Researcher: The target is a putative NAD(P)H nitroreductase from Burkholderiales.

Target sequence: MRATMAARQHTSPKRLVEPGPDADQIESLFCAAATAPDHGRLVPWRFVIVPADQRARLAEAFALALIDRDPGATLVQIEAARLKAWRAPWIALAIARLRDDERDADAVPAAERLVSLGAALQNLLLAAHSMGFGSGLTSGRAMASTRLRGLFGVQPQEQAVCFVNVGTVVGRRPVSPRPAPARFVSCLS

Starting nanobody, numbered sequentially: QVQLQESGGGLVQAGGSLRLSCAASGNTDLIDVMGWYRQAPGKERELVASITSSGVADYADSVKGRFTISRDNAKNTVYLQMNSLKPEDTAVYYCAADDVDSDYLESDDGLKFGYWGQGTQVTVSS

Backbone model:
């Protein structure tokens, strides 16, 4: 277990190629995600896989999101935004459900739901690594755009958090140094 | 690691033409965006032209209609055809490519060129 955690690292989607995970492997990845701690057993997250035949729609959403926020975007900038949709062989959007009912004063807080999604994501990434895949999380300003929210049916109580990218690694990089625990651990004094 | 090798610079008379080439080598994926910058003495480096792997190109206003950028994806090579050259085109021309390892923190606001060539001199005499 420790060797897996130490060896897993972010892999750029540009370095992820075919093959991606097959149907059984995808099932196993989401079974791993499902083991995350989840206050109230709410399952406060969902994942939307973007199949190969829907990548053009994602490309258009990225391009339009850029045009909406930057009317001066150049043709190259717009096309570079489209190209993001065509990188890794397997991609899914992680969506958090930040609340359940607008009137529920006792609802599990959004921060705890996001912690749960982070655990689910990390379990997914570890499972992908153990299968021999590389993986990485990507985000950007498009996540909040009306274009991306419309494409994925993101509801007002939800937030598009990041994409999960999985595939076969080309040009594997050395693992980056990890921070020493002293940088982030202390004792209450 | 991507290495960029420029060629084709030199001395030319005003009104003449030059063709610059830049080959990318190294263990990399397809490079999404390649381009040419130039820097004249005492001036800041400026974008001349850029092109995506899908063939979409942009040009600086000062070179539109005179310069043409193209690329060969199989060779990871970008070309700059420079016609109707003017003395003000005199500069060192640098090839640039986007940083294939920076996807995690991608900015939606612009291109981030992480790799640069050593530059090739273009001198246009009057």
């Amino acid at each position: 277990m420790r060797a897996t955690m130490a060896a897993r690292q972010h892999t750029s989607p540009k370095r992820l190629v075919e093959p991606g995970p097959d149907a059984d492997q995808i099932e196993s990845l989401f079974c791993a995600a499902a083991t995350a701690p989840d206050h109230g057993r709410l399952v406060p997250w969902r994942f939307v896989i973007v199949p190969a035949d829907q990548r053009a729609r994602l490309a258009e959403a990225f391009a339009l999101a850029l045009i909406d926020r930057d009317p001066g975007a150049t043709l190259v900038q717009i096309e570079a935004a489209r190209l993001k949709a065509w990188r890794a062989p397997w991609i899914a959007l992680a969506i958090a459900r930040l609340r359940d009912d607008e009137r529920d004063a006792d609802a599990v807080p959004a921060a705890e739901r996001l912690v749960s999604l982070g655990a689910a994501l990390q379990n997914l990434l570890l499972a992908a690594h153990s299968m021999g895949f590389g993986s990485g999380l990507t985000s950007g300003r498009a996540m909040a755009s009306t274009r991306l929210r419309g494409l994925f049916g993101v509801q007002p109580q939800e937030q598009a958090v990041c994409f999960v990218n999985v595939g076969t690694v080309v040009g594997r990089r050395p693992v980056s140094p990890r921070p020493a625990p002293a940088r982030f651990v202390s004792c209450l004094s | 690691q991507v290495q960029l090798q420029e060629s084709g610079g030199g001395l030319v008379q005003a009104g003449g033409s030059l063709r610059l080439s830049c080959a990318a080598s190294g263990n990399t994926d397809l490079i999404d965006v390649m381009g040419w910058y130039r820097q004249a003495p005492g001036k800041e480096r400026e974008l001349v032209a850029s092109i995506t792997s899908s063939g979409v190109a942009d040009y600086a206003d000062s070179v539109k209609g005179r310069f043409t950028i193209s690329r060969d994806n199989a060779k990871n090579t970008v070309y700059l055809q420079m016609n109707s050259l003017k003395p003000e085109d005199t500069a060192v021309y640098y090839c640039a490519a986007d940083d294939v390892d920076s996807d995690y923190l991608e900015s939606d606001d612009g291109l981030k060129f992480g790799y640069w060539g050593q530059g090739t001199q273009v001198t246009v005499s009057s």

Modeller: All the structures and binding outcomes here come from computation, and none is measured.

Researcher: The first mutant is D32N, in the binder's CDR1. What does it do?

Modeller: Asp32 forms salt bridges with the target's Lys14 and Arg87 and rests against its Leu83. Predicted binding is greatly reduced, and the mutant cannot be placed reliably on the target. Asparagine keeps the size but removes the charge, so lost attraction to those basic residues is the likely cause.

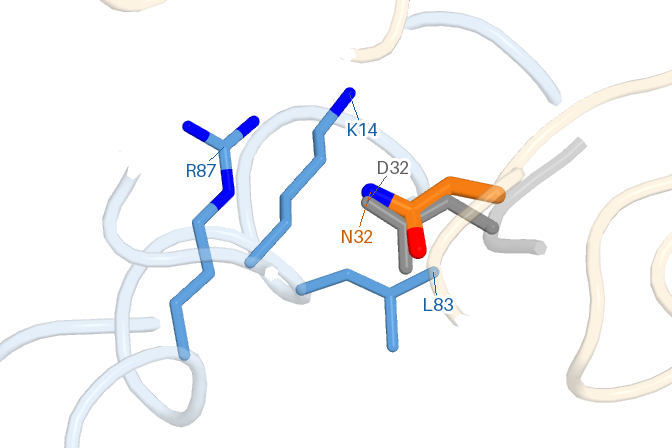
D32N is shown with the old side chain in gray, the new one in orange, and target Lys14, Leu83 and Arg87 in blue. Here and below, any dashes link polar atoms that lie close in one sampled model; the description keeps to bonds found in a majority of the models.

Researcher: What about D101Y, in CDR3?

Modeller: Asp101 makes salt bridges with target Arg15 and Arg173. This mutant is expected to be a much weaker binder than the parent, and its position is uncertain. Tyrosine is bulky and neutral, and either property could be responsible.

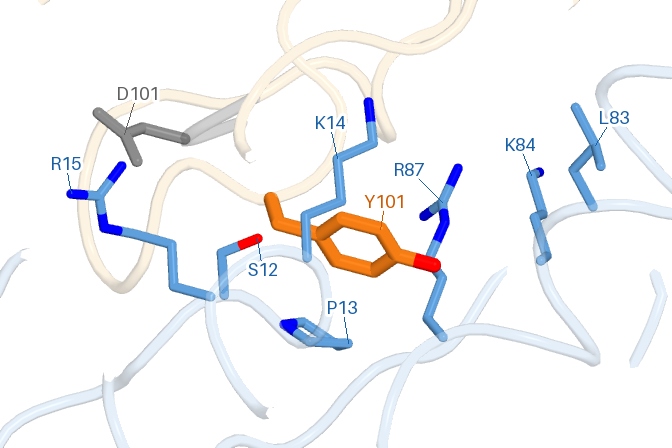
D101Y is laid onto the parent's pose, near target Lys14, Arg15 and Arg87.

Researcher: And D101R?

Modeller: This replaces the same arginine-binding aspartate. Predicted binding is again sharply reduced, with no dependable model of the complex. A positive side chain would probably repel the target's Arg15 and Arg173.

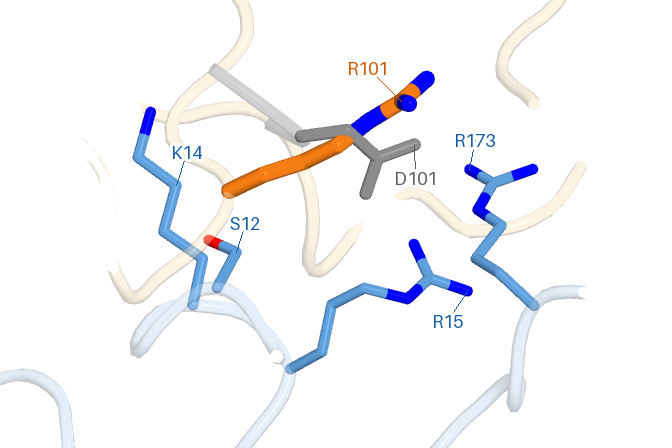
D101R is overlaid on the parent's pose, with target Ser12, Lys14, Arg15 and Arg173.

Researcher: How does V56M fare, in CDR2?

Modeller: Val56 sits against Leu75, Val76 and Glu79 on a target helix. With methionine, the nanobody is expected to be a far weaker binder. No trustworthy arrangement emerges, so it is only a guess that the longer, flexible chain fits poorly where compact valine sat.

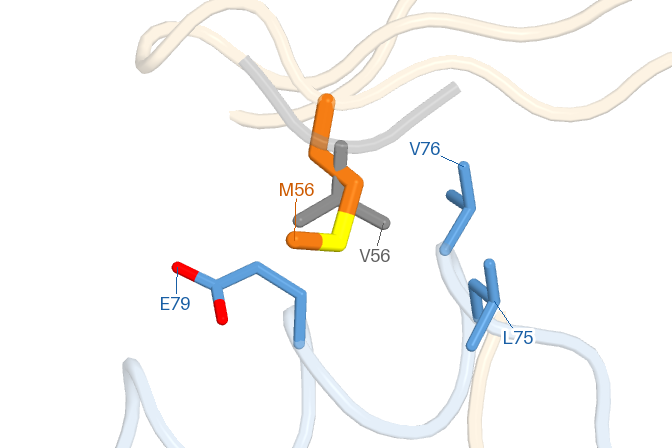
V56M appears beside target Leu75, Val76 and Glu79.

Researcher: Back at binder position 101, what does D101Q give?

Modeller: The parent's aspartate pairs with target Arg15 and Arg173. Glutamine leaves predicted binding greatly reduced and the complex poorly defined. Aromatic, basic and neutral polar replacements all fare badly, which suggests that the negative charge matters.

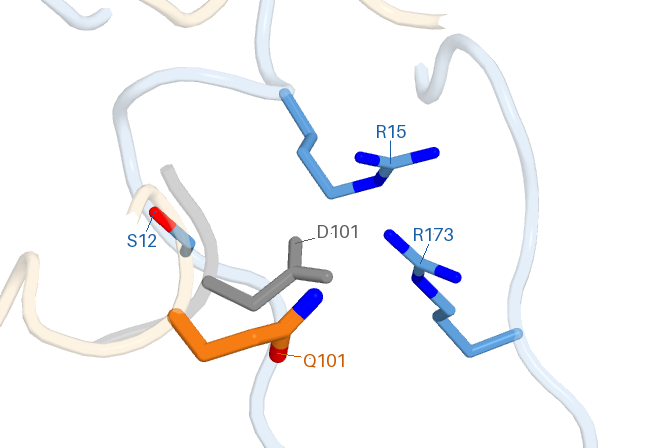
D101Q is superimposed on the parent's pose, near target Ser12, Arg15 and Arg173.

Researcher: What happens with D58T, in CDR2?

Modeller: Asp58 hydrogen-bonds to target Thr74 and the backbone of Leu75 and Val76, and nestles against these residues. Predicted binding is reduced by a wide margin, and new contacts cannot be assigned. Aspartate probably caps the start of the helix, where exposed backbone NH groups favor a negative acceptor. Neutral threonine would do that less well.

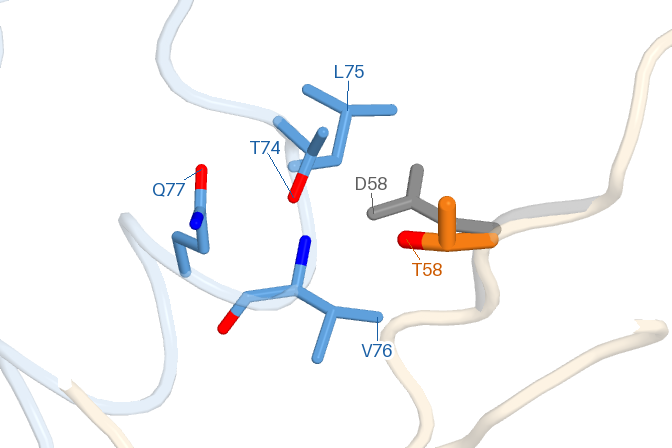
D58T is laid onto the parent's pose, beside target Thr74 through Gln77.

Researcher: And D58L?

Modeller: It replaces the same aspartate at the start of the target helix. A much weaker binder is expected, with no reliable placement. Leucine's side chain cannot hydrogen-bond, so it would presumably leave those backbone groups without a partner.

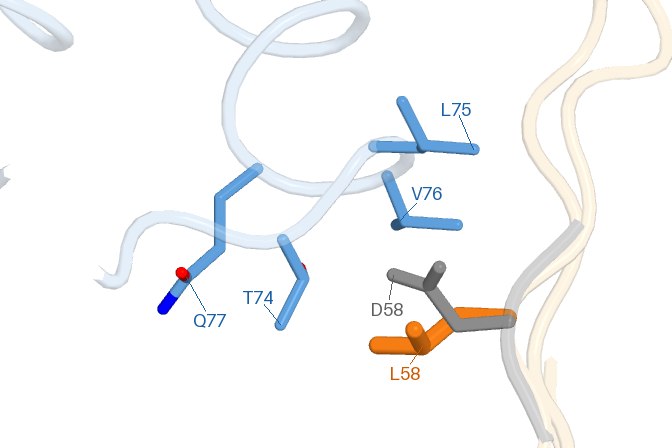
D58L is overlaid on the parent's pose, with target Thr74, Leu75, Val76 and Gln77.

Researcher: What about D58Y?

Modeller: Again the starting point is the aspartate bonded to target Thr74 and the adjoining backbone. Predicted binding is greatly reduced, and the bound arrangement is unclear. Tyrosine's hydroxyl probably lies too far out to substitute. All three replacements fit a need for a short, charged acceptor.

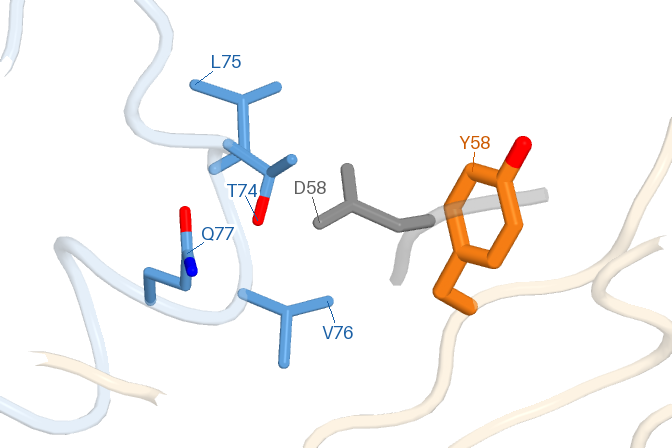
D58Y is shown next to target Thr74 through Gln77.

Researcher: Also in CDR2, what does T52V do?

Modeller: Thr52 lies against the target's Val76 and Glu79. Predicted binding is improved, and this mutant becomes the parent. Valine touches the same residues, while elsewhere binder Glu106 loses its salt bridge to target Lys84. Exchanging a hydroxyl for a methyl keeps the branched shape and probably suits the nonpolar surface of Val76 better.

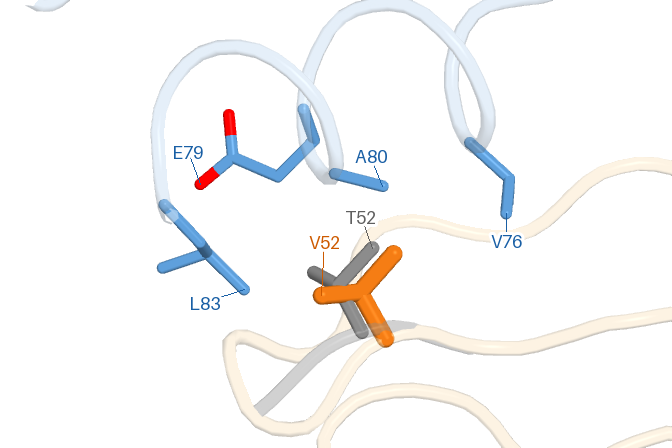
T52V appears with target Val76, Glu79, Ala80 and Leu83.

Researcher: On that parent, what about D108G in CDR3?

Modeller: In this parent, Asp108 only grazes target Arg141. Predicted binding is essentially unchanged, so the aspartate stays. Glycine makes similarly marginal contact, suggesting that the side chain contributes little in this arrangement.

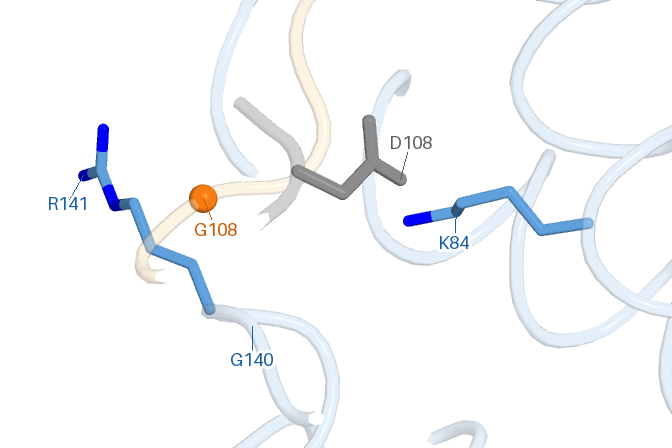
D108G is shown near target Lys84, Gly140 and Arg141.

Researcher: How does S102L, in the same loop, compare?

Modeller: Ser102 makes only faint contact with target His10 and Ser12. The mutant is expected to be a stronger binder, so S102L joins T52V in the parent. Leu102 packs against target Lys14 and Arg87, and its backbone hydrogen-bonds to His10 and Ser12. Binder Asp108 also gains a salt bridge to target Arg69 and packing against Arg141. Leucine may settle the loop by leaning on the hydrocarbon portions of lysine and arginine.

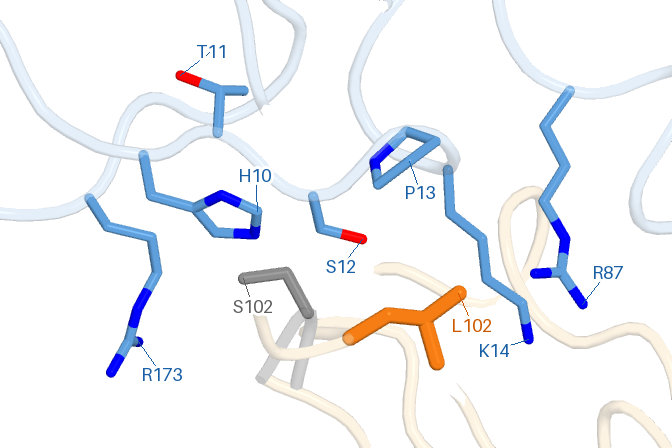
S102L is shown among target His10, Ser12, Lys14 and Arg87.

Researcher: Returning to CDR1, what does D32Y do?

Modeller: Asp32 now has a salt bridge to target Lys14 and touches Leu83. Predicted binding is sharply reduced. Tyrosine lies against target Lys14, Leu83 and Arg87, and binder Ser50 gains contact with target Val76. However, the salt bridge goes, as do the backbone hydrogen bonds from binder Asp99 and Leu102. Together with D32N, this suggests a need for charge that extra packing cannot meet.

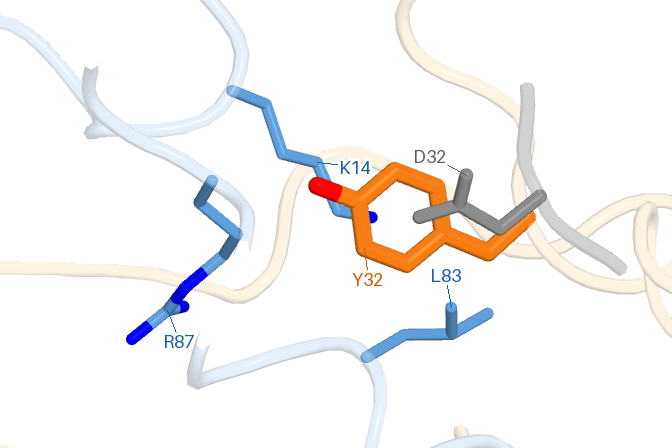
D32Y appears beside target Lys14, Leu83 and Arg87.

Researcher: And L30E, nearby?

Modeller: Leu30 rests on target Arg15. The change is expected to give a far weaker binder. Glu30 does form salt bridges with target Arg15 and Arg173 and a backbone hydrogen bond to Lys14, and binder Ser54 and Asp109 gain contacts too. But binder Asp99 loses its backbone bond to target Lys14, and Val100 and Leu102 lose theirs to Ser12. Glutamate may compete with CDR3 for the same basic patch, so new salt bridges need not mean a net gain.

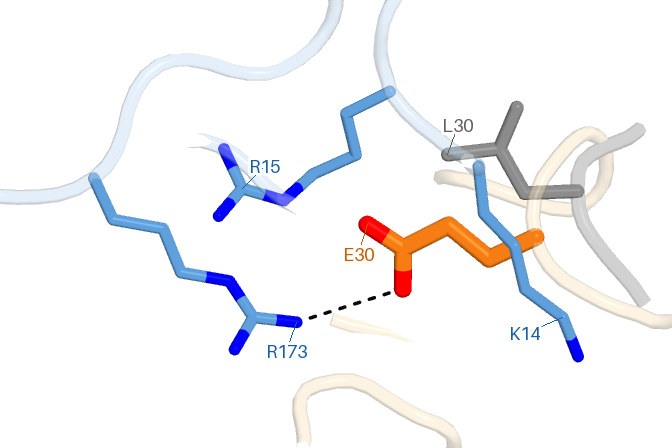
L30E is shown with target Lys14, Arg15 and Arg173.

Researcher: What comes of V52L?

Modeller: The parent's Val52 contacts target Val76 and Glu79. With leucine, predicted binding is reduced. It keeps those partners, and binder Leu111 gains contact with Val76, but binder Val56 no longer packs against Glu79. The larger side chain may nudge its neighbor away from the helix.

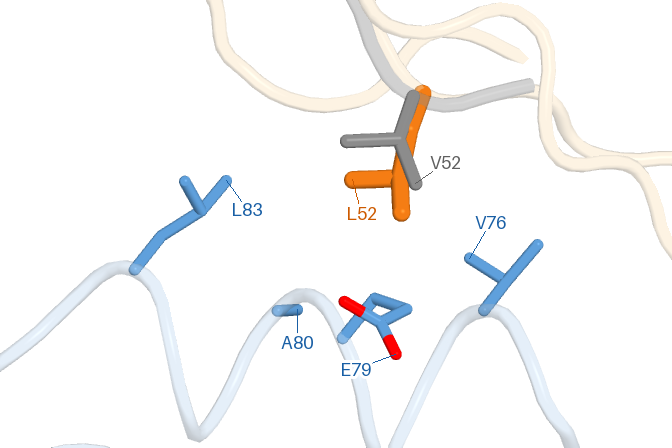
V52L appears against target Val76, Glu79, Ala80 and Leu83.

Researcher: What about G110K, in CDR3?

Modeller: Gly110 just brushes target Lys84 and Arg87. This mutant is expected to be a weaker binder than the parent. Lysine scarcely reaches target Gln77. Meanwhile, binder Leu102 and Asp108 lose packing against target Lys14 and Arg141 respectively, and the backbone bond between binder Tyr104 and target Ser139 disappears. Glycine may permit a loop shape that lysine disfavors, or the added positive charge may be unwelcome here.

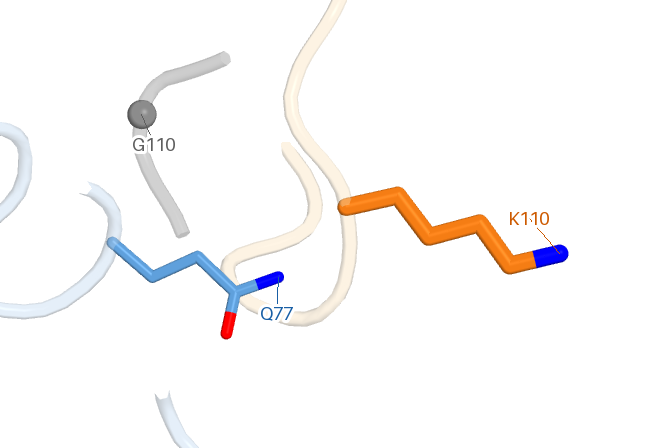
G110K is shown near target Gln77, with the parent laid onto the mutant's pose.

Researcher: And V100S?

Modeller: Val100, in CDR3, hydrogen-bonds through its backbone to target Ser12. Predicted binding is greatly reduced. Serine only skims target Lys14. Binder Leu30 gains a backbone bond to that lysine, but Asp99 loses its own, Leu102 loses its bond to target Ser12, and Asp101 stops packing against target Arg173. Valine's branched side chain may help hold the loop in shape, even though its contact is through the backbone.

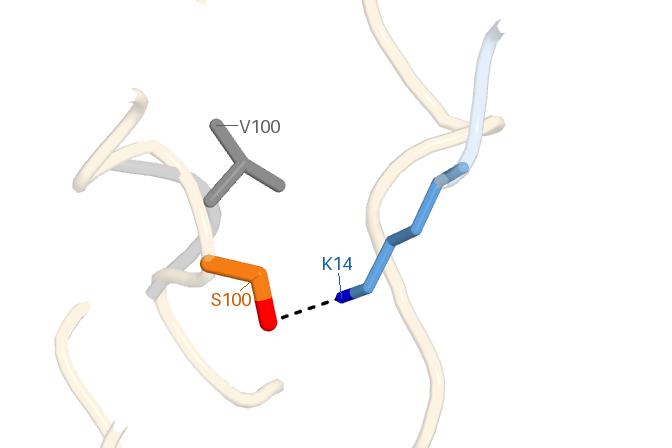
V100S is shown near target Lys14, with the parent overlaid on the mutant's pose.

Researcher: Which design is best overall?

Modeller: The one carrying T52V and S102L. It is expected to be a much stronger binder than the starting nanobody, and its interface is modelled with confidence.

Final sequence: QVQLQESGGGLVQAGGSLRLSCAASGNTDLIDVMGWYRQAPGKERELVASIVSSGVADYADSVKGRFTISRDNAKNTVYLQMNSLKPEDTAVYYCAADDVDLDYLESDDGLKFGYWGQGTQVTVSS

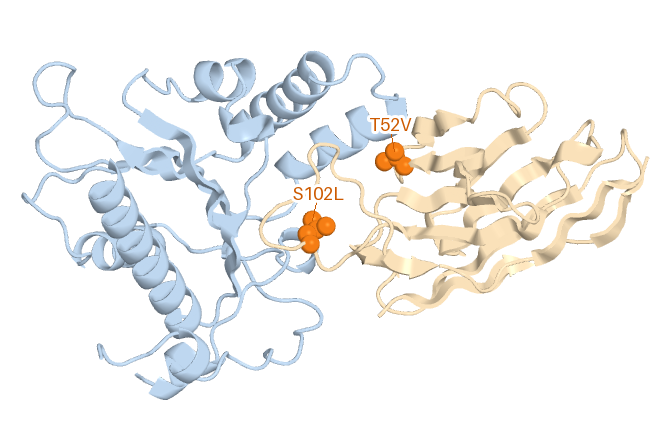
The whole final complex has the target in pale blue and the binder in pale orange, with the side chains from T52V and S102L as orange spheres.

Researcher: So what does this target want from a binder?

Modeller: The predictions favor aspartate at binder position 32, facing target Lys14; at 101, facing Arg15 and Arg173; and at 58, where the helix begins at Leu75. Along that helix, they favor compact valines at binder positions 52 and 56. In CDR3, they favor leucine at 102 against target Lys14 and Arg87, with binder Val100 and Gly110 retained, probably to support the loop's backbone hydrogen bonds. Position 108 tolerates glycine before S102L, but that may not carry over to the final design, where Asp108 pairs with target Arg69 and Arg141.

The predictions argue against removing the charge at 32, 58 or 101, lengthening the side chains at 52 or 56, or placing lysine at 110. They also favor leucine over glutamate at 30: even beside a basic patch, an added acid seems worth avoiding if it disturbs CDR3's backbone contacts.